The target is a YdhG-like domain-containing protein, and the sequence used here may represent just one domain of it. The binding site spans several strands, the loops around them and a stretch of helix. The binder is an antibody Fv with a heavy chain (HC) and a light chain (LC). All structures and binding outcomes here are computed predictions, and none comes from an assay.

Target sequence: MKNYAAKTIDEYIAHASKGAQPKLKELRKLIQLTIPEAEESIKWGIPFYMYHGMLGGFSVFKSHISFGLGGPRLSAKLRADLLKKGYETGAKIIQIKFNQKIPTAVIKGILKNQARINKAQKGINK

Starting design: VH: EVKLVESGGGLVAPGGSLKLSCAASGFTFSWYDMSWVRQTPEKRLEWVAYIISSGSYTYYPDTVKGRFTISRDNAKNTLYLQMSSLKSEDTAIYYCIRYFMPLDYWGQGTTLTVSS VL: DVLMTQTPLSLPVSLGDQASISCRSSQTVQEVDGTNYLEWYLQKPGQSPKLLIYRASNRASGVPDRFSGSGSGTDFTLKISRVEAEDLGVYYCFQSLEEPYTFGGGTKLEIK

The predicted pose of the binder on its target:
Amino acid sequence: MKNYAAKTIDEYIAHASKGAQPKLKELRKLIQLTIPEAEESIKWGIPFYMYHGMLGGFSVFKSHISFGLGGPRLSAKLRADLLKKGYETGAKIIQIKFNQKIPTAVIKGILKNQARINKAQKGINK
Amino acid sequence: EVKLVESGGGLVAPGGSLKLSCAASGFTFSWYDMSWVRQTPEKRLEWVAYIISSGSYTYYPDTVKGRFTISRDNAKNTLYLQMSSLKSEDTAIYYCIRYFMPLDYWGQGTTLTVSS
Amino acid sequence: DVLMTQTPLSLPVSLGDQASISCRSSQTVQEVDGTNYLEWYLQKPGQSPKLLIYRASNRASGVPDRFSGSGSGTDFTLKISRVEAEDLGVYYCFQSLEEPYTFGGGTKLEIK
Repeated sequence: MKNYAAKTIDEYIAHASKGAQPKLKELRKLIQLTIPEAEESIKWGIPFYMYHGMLGGFSVFKSHISFGLGGPRLSAKLRADLLKKGYETGAKIIQIKFNQKIPTAVIKGILKNQARINKAQKGINK
Repeated sequence: EVKLVESGGGLVAPGGSLKLSCAASGFTFSWYDMSWVRQTPEKRLEWVAYIISSGSYTYYPDTVKGRFTISRDNAKNTLYLQMSSLKSEDTAIYYCIRYFMPLDYWGQGTTLTVSS
Repeated sequence: DVLMTQTPLSLPVSLGDQASISCRSSQTVQEVDGTNYLEWYLQKPGQSPKLLIYRASNRASGVPDRFSGSGSGTDFTLKISRVEAEDLGVYYCFQSLEEPYTFGGGTKLEIK
């Protein structure tokens, strides 16, 4: 029924449509390879990743998956670049259709930048 | 269990300064973003400061920007709010809150009164 | 800033009644993928606020199923199917799509 009923990411993917499952597995593998020390869990009914703070997550919909940022909003420039490549975005999400390639370089960059920000030891003190 | 305990509230004259503290326990503090929310005497809630888990990013609404500074000491599991140029409108109960999309655990609050 | 308007400001009820609280935002709090960044909090007398509903319609852990949230975009509703004494207090809606994140003005649920 609702995705928050899944207790594990394996279960979440298994309950998704057959058309979505390959893309979900591909995105999960990308996140795991990019930040191997990230902790996987289900939060708010979706696969979610922590690495010294919020890293990001993903969710499945009828005709696409969404990669969600754990940190700052997508810049206007990055959203424009993604649109030119055919990806719909929101403030903190990138939509990936089931027949669309994952924008691997962009997602790796987002994950690595968020991991770096999360590990920074000292905040901005004014 | 998640526990957040604010301290440092009190009575301050207009234009004065005060620093609030929040002691955190029951979770890995350095892995969570934090916020301060205040509640006015009229029971209105206002989000006033945000800091990410590492402390490298902060955000403030215009009502307090330039006067309030959120900071954290992850080695001491402590969140801070430095307030300066205080106004009567800053009189409120200040809550220390863990942010994990959404604001999921609230402290019990500490009271600031700004009065001449 | 996103203005969050709650109605009514005060809602007197008898125990066992259904209660309904409205929250309207001045602009959408719905992300392009359909997710509504709207929460409900309950502040019981003498306590700090506690999370009740997240993402418009999902009950937080330990929240009884007599609480339900609904709506999308700019219009949201919290319903309590059978009010109990422990439900009394002030209810706040909250949006976390657009910074600064903002609260509604509150709705006091109280006994007639």

Numbering is sequential along each chain and follows no standard antibody scheme. Residues marked HC or LC belong to the binder, and unmarked ones to the target.

In the starting model, CDR-H3 lies against the target's Trp44, Phe48 and Met54, while CDR-H1 and CDR-H2 reach His52 and the helix around Ile117. CDR-L1 meets Phe61 and the segment from Gly90 to Ile93, and CDR-L3 meets Arg73. Each step mutates the best design so far and is judged against it.

## Step 1: HC Tyr50→Ala

For this binder, HC Tyr50→Ala is predicted to hinder binding. The tyrosine, in CDR-H2, only grazes the target's Met54, yet with alanine the complex can no longer be modelled with confidence. So faint a contact hardly explains the loss. The large ring may instead support neighboring binder loops, which a methyl group cannot do. The tyrosine stays.

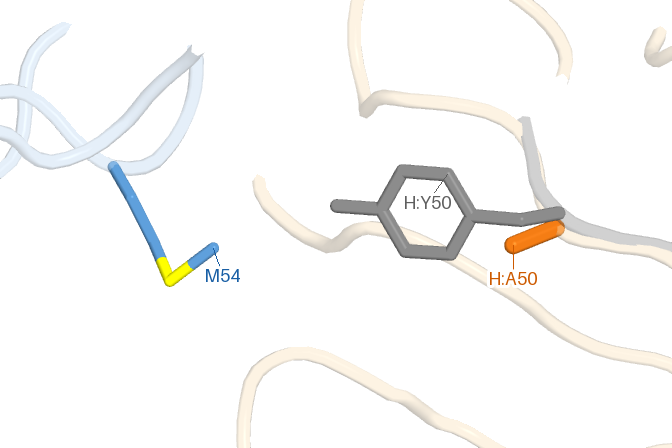
HC Tyr50→Ala near Met54, with the variant laid onto the earlier design's pose; in the close-ups the old side chain is gray, the new one orange and the target's residues blue. Dashes in these pictures mark polar contacts in a single prediction; the text follows the consensus of the predictions, so the two can differ.

## Step 2: LC Glu31→Leu

LC Glu31→Leu likely gives a far poorer binder than the best design so far. This CDR-L1 glutamate rests against Gly90 and Ile93 and hydrogen-bonds to the backbone of Ala91 and Lys92. The leucine variant has no reliable pose. A carboxylate is a good partner for exposed backbone NH groups, whereas leucine's side chain cannot hydrogen-bond, so the change plausibly removes an anchor on this loop. Glutamate is retained.

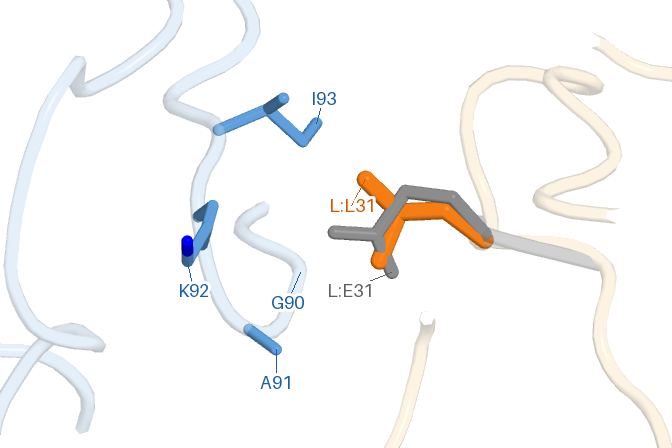
LC Glu31→Leu with Gly90, Ala91, Lys92 and Ile93, the variant laid onto the earlier design's pose.

## Step 3: HC Gly55→Leu

Looking at HC Gly55→Leu, the computed binding verdict is unfavorable. The glycine, in CDR-H2, brushes Lys122 and Gly123, and leucine makes no consistent contact with the target. Glycine allows backbone angles that other residues find costly, so the loop may need it to turn properly. The mutation is dropped.

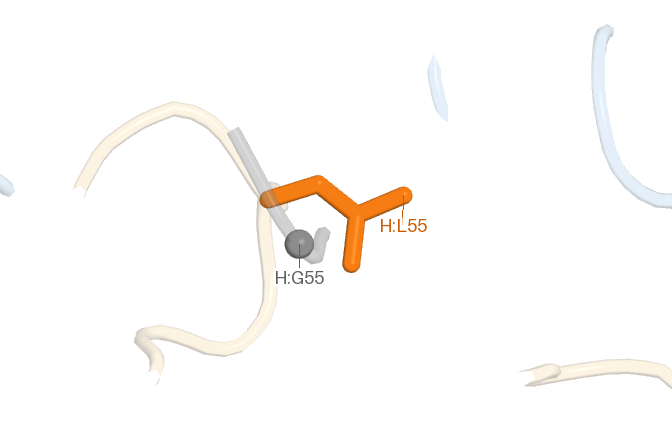
HC Gly55→Leu, with the old binder laid onto the new pose and no target residue close enough to be drawn.

## Step 4: HC Asp33→Val

According to the prediction, the HC Asp33→Val variant binds the target much worse than the best design so far. The aspartate, in CDR-H1, has only a glancing contact with Met54, and valine leaves the binding pose uncertain. A nearby methionine might seem to invite a hydrophobic residue, but this position may need a polar group, or may be too tight for a side chain that branches next to the backbone. Valine is not kept.

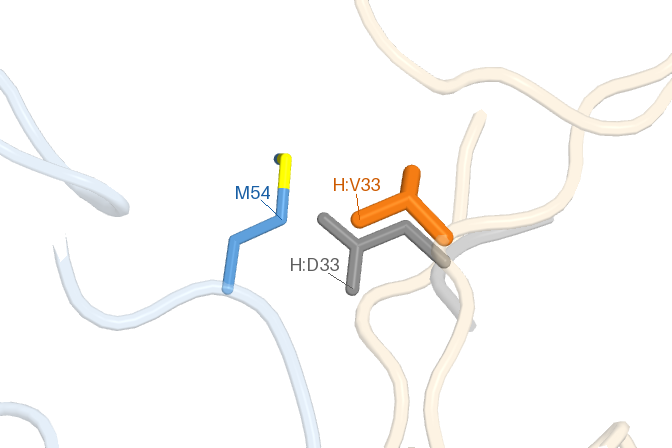
HC Asp33→Val beside the target's Met54.

## Step 5: LC Asp33→Ser

Think of LC Asp33→Ser as a large predicted downgrade to binding. This aspartate, in CDR-L1, sits against Phe61 and Ile93, and with serine no dependable complex emerges. Serine is polar too, but it is shorter and uncharged, which suggests that the reach or charge of the carboxylate matters here. The starting design remains the best so far.

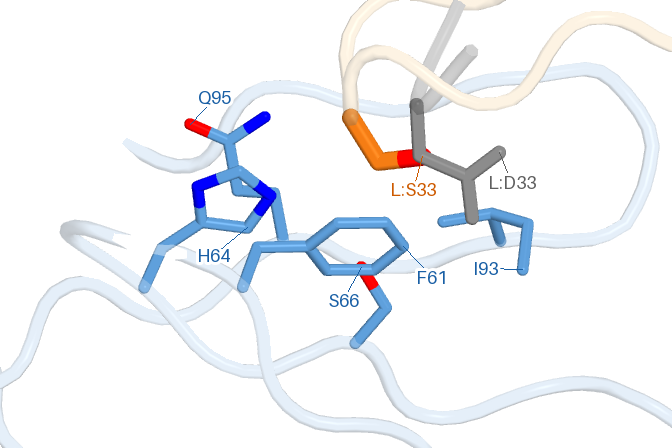
LC Asp33→Ser with Phe61, His64, Ser66, Ile93 and Gln95.

## Step 6: HC Phe100→Glu

The binder bearing HC Phe100→Glu is predicted to underperform the best design so far by a wide margin. The CDR-H3 phenylalanine nestles among Lys43, Trp44, Phe48, Met50 and Met54, while the glutamate variant finds no convincing pose. Apart from the tip of the lysine, these side chains are largely nonpolar. Glutamate probably gives up the ring's packing and brings a charge that is costly to bury. Phenylalanine stays.

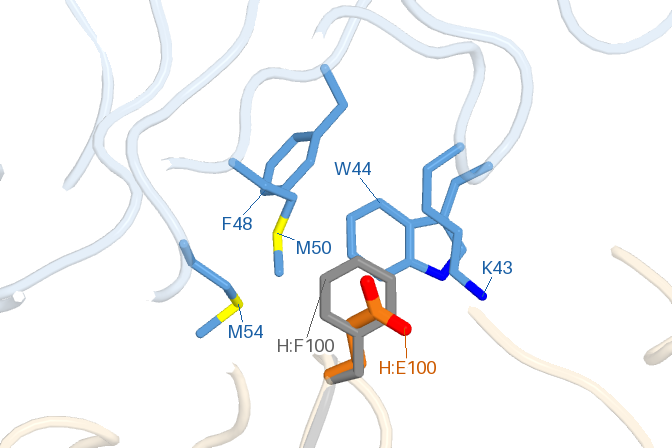
HC Phe100→Glu with Lys43, Trp44, Phe48, Met50 and Met54, the variant laid onto the earlier design's pose.

## Step 7: HC Pro102→Val

For this binder, HC Pro102→Val is predicted to help binding. Proline at this CDR-H3 position only skims Trp44, whereas valine settles against it. Valine's methyl groups suit the broad indole ring, and removing proline's backbone constraint may also let the loop fit more closely. The mutation is carried forward in the new best design so far.

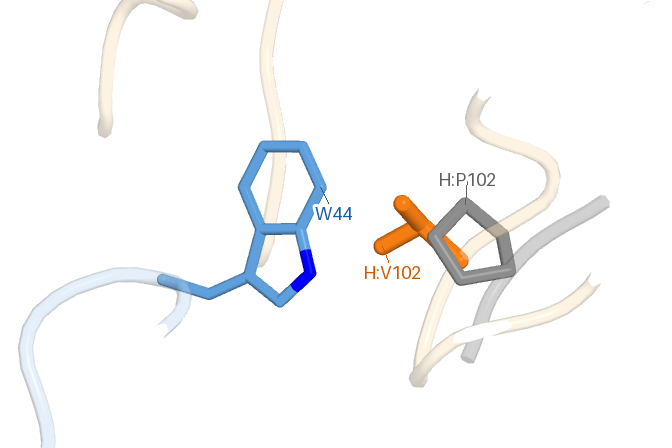
HC Pro102→Val next to the target's Trp44.

## Step 8: LC Asp33→Arg

LC Asp33→Arg likely makes a much poorer binder than the best design so far. In the current model, the aspartate contacts Phe61, Ile93 and Gln95 and hydrogen-bonds to Ser66. With arginine, the binder cannot be placed confidently. The mutation reverses the charge and adds considerable length, and either could disrupt a spot that accommodates a compact hydrogen-bond acceptor. Aspartate is kept.

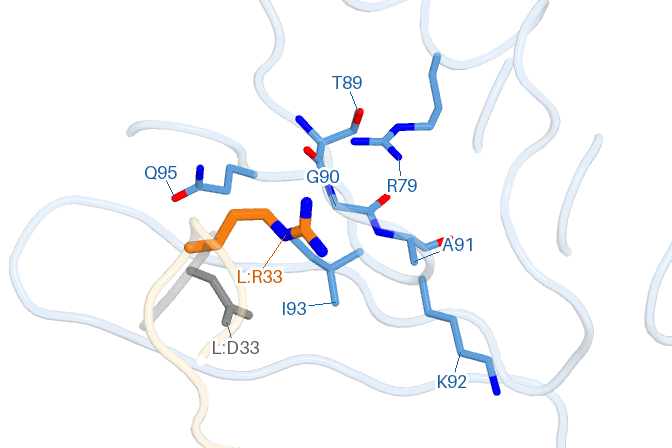
LC Asp33→Arg with Arg79, the Thr89 to Ile93 segment and Gln95, the variant laid onto the earlier design's pose.

## Step 9: HC Ser30→Phe

Looking at HC Ser30→Phe, the predicted verdict on binding is unfavorable. The CDR-H1 serine makes marginal contact with His52, and phenylalanine lies against both His52 and Asn125.

The neighbors rearrange as well. HC Trp31 gains Gly53 but leaves Glu39 and Tyr51. HC Ser54 gains packing and a hydrogen bond with Gln121, while HC Ser53 loses its hydrogen bond to the His52 backbone. The bulky ring may shift this edge of the interface at a cost that its own contacts do not repay. Serine stays.

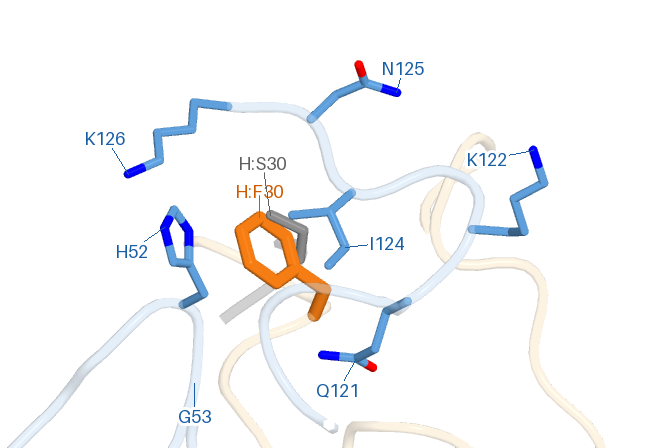
HC Ser30→Phe with His52, Gly53, Gln121, Asn125 and nearby target residues.

## Step 10: LC Asp33→Glu

According to the prediction, the LC Asp33→Glu variant binds worse than the best design so far. Glutamate preserves the packing against Phe61 and Ile93 and the hydrogen bond to Ser66, and it also hydrogen-bonds to His64 and Gln95. The contacts alone therefore do not explain the decline, though the extra methylene may strain the fit.

Glutamate costs less than serine or arginine did. Together, these variants suggest that the position prefers a negative charge at aspartate's length, and aspartate remains.

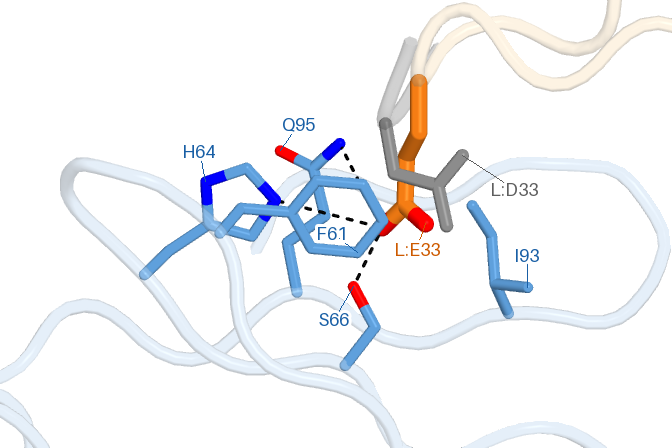
LC Asp33→Glu with Phe61, His64, Ser66, Ile93 and Gln95.

## Step 11: LC Leu97→Asp

Think of LC Leu97→Asp as a predicted downgrade to binding. The CDR-L3 leucine is only loosely in touch with Arg73 in the current model. Aspartate hydrogen-bonds to that arginine through its own backbone, but its carboxylate forms no salt bridge. Meanwhile, LC Val32 trades its contact with Gly90 for a backbone hydrogen bond to Gln95. The new charge apparently earns little, and leucine's bulk may help shape the LC loops. The mutation is discarded.

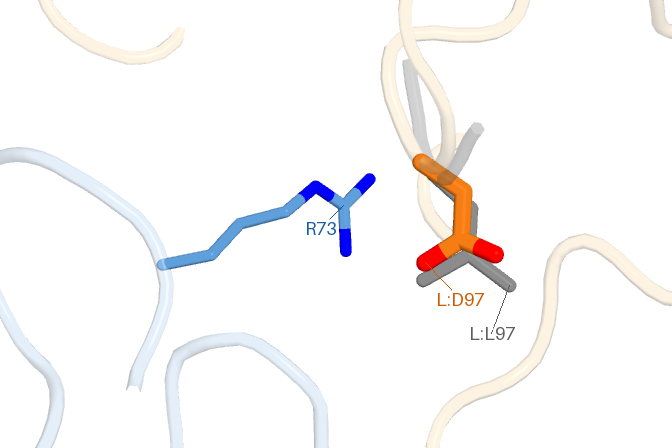
LC Leu97→Asp near the target's Arg73.

## Step 12: LC Tyr54→Phe

The binder bearing LC Tyr54→Phe is expected to perform about like the best design so far. At this framework position, both rings lean on Trp44. They differ only by a hydroxyl group, so the ring appears to supply the useful contact. With no clear gain, tyrosine is retained.

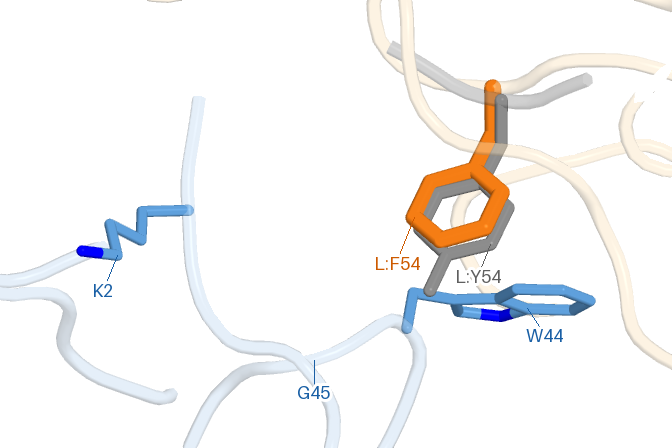
LC Tyr54→Phe with Lys2, Trp44 and Gly45.

## Step 13: HC Asp104→Glu

For this binder, HC Asp104→Glu is computed to help binding. Both acidic residues contact Trp44 from CDR-H3. Elsewhere, the HC Ser30 backbone gains a hydrogen bond to Gln121, and LC Asp33 comes against His64. HC Ser54 loses its hydrogen bond to the Ile117 backbone, HC Tyr99 leaves Met54, and LC Val32 leaves Gly90.

These mixed changes offer no clear explanation, although the longer side chain may fit better beside the tryptophan. The mutation joins HC Val102 in the best design so far.

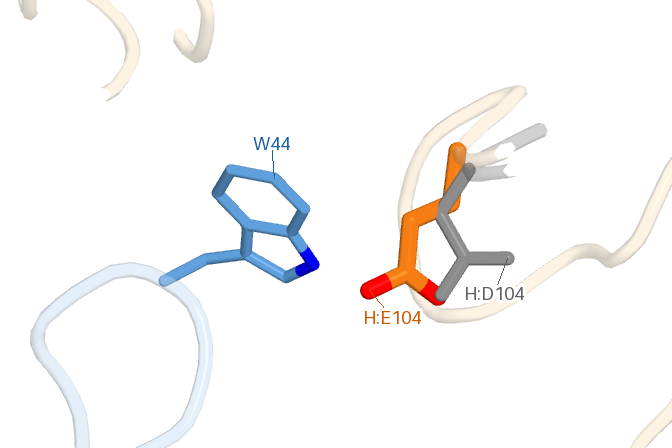
HC Asp104→Glu beside the target's Trp44.

## Step 14: HC Asp33→His

HC Asp33→His likely gives a better binder than the best design so far. Where aspartate just reaches Met54, histidine packs against it and hydrogen-bonds to the Gly70 backbone. HC Tyr32 also meets Met54, and HC Ile52 meets Pro72. In exchange, HC Ser30 loses its bond to Gln121, and HC Trp31 leaves Glu39 and Tyr51.

Compare valine in step 4, which offered nonpolar surface alone. The imidazole has both a flat face for the methionine and a polar edge for the backbone, and that combination probably accounts for the gain. Histidine is carried forward.

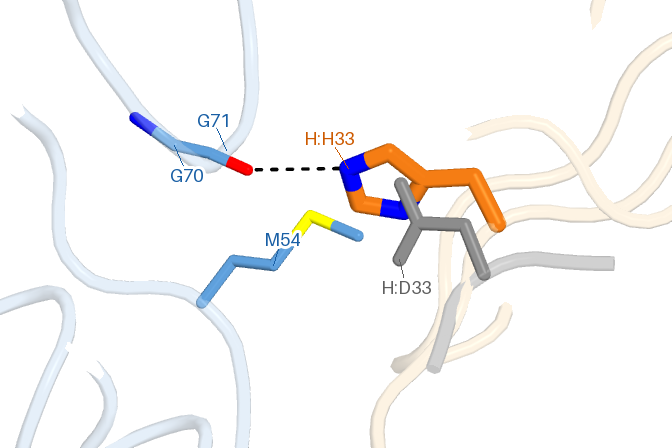
HC Asp33→His with Met54, Gly70 and Gly71.

## Step 15: LC Tyr101→Asp

Looking at LC Tyr101→Asp, the predicted binding verdict is neutral. Neither residue at this CDR-L3 position holds a lasting contact with the target, which may be why such a large change in chemistry matters so little. The tyrosine stays.

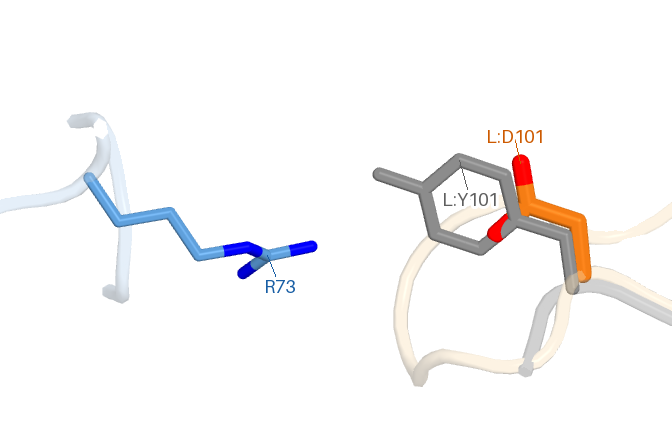
LC Tyr101→Asp shown with the target's Arg73.

## The final design

The best design overall is the one from step 14, carrying HC Asp33→His/Pro102→Val/Asp104→Glu with an unchanged LC. It is predicted to bind far better than the starting design, and its interface is modelled with confidence.

Final design: VH: EVKLVESGGGLVAPGGSLKLSCAASGFTFSWYHMSWVRQTPEKRLEWVAYIISSGSYTYYPDTVKGRFTISRDNAKNTLYLQMSSLKSEDTAIYYCIRYFMVLEYWGQGTTLTVSS VL: DVLMTQTPLSLPVSLGDQASISCRSSQTVQEVDGTNYLEWYLQKPGQSPKLLIYRASNRASGVPDRFSGSGSGTDFTLKISRVEAEDLGVYYCFQSLEEPYTFGGGTKLEIK

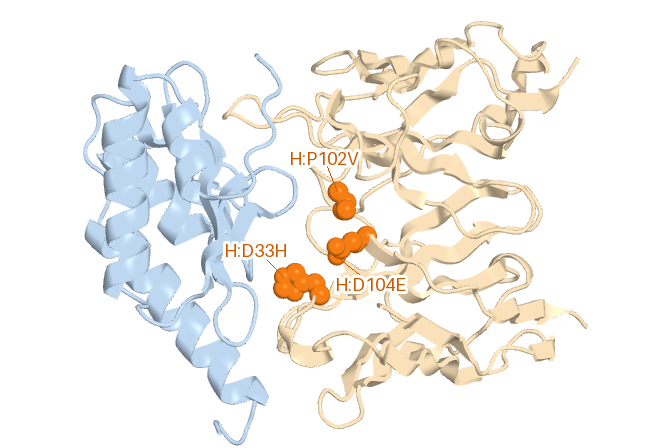
The whole final complex, with the target in pale blue, the binder in pale orange and the side chains that differ from the start as orange spheres.

## What this target wants from a binder

The predictions favor close packing on the hydrophobic patch formed by Trp44, Phe48 and Met54. An aromatic ring at HC 100 covers this patch, with HC Met101 alongside. Around Trp44, valine is preferred to proline at HC 102 and glutamate to aspartate at HC 104, while either tyrosine or phenylalanine serves at LC 54. At HC 33, histidine combines packing on Met54 with a hydrogen bond to the Gly70 backbone.

On the LC side, the models favor well-placed acids: LC Glu31 against the backbone at Ala91, and LC Asp33 by Phe61, Ser66 and Ile93. LC Glu99 also forms a salt bridge with Arg73 in the final model, though no step tests it.

The predictions argue against an acid at HC 100 or LC 97, a purely nonpolar side chain at HC 33 or LC 31, a bulky ring at HC 30, and changes to the length or charge of LC Asp33. They also favor keeping HC Tyr50 and HC Gly55, which have little direct contact with the target but may hold the binding loops in shape.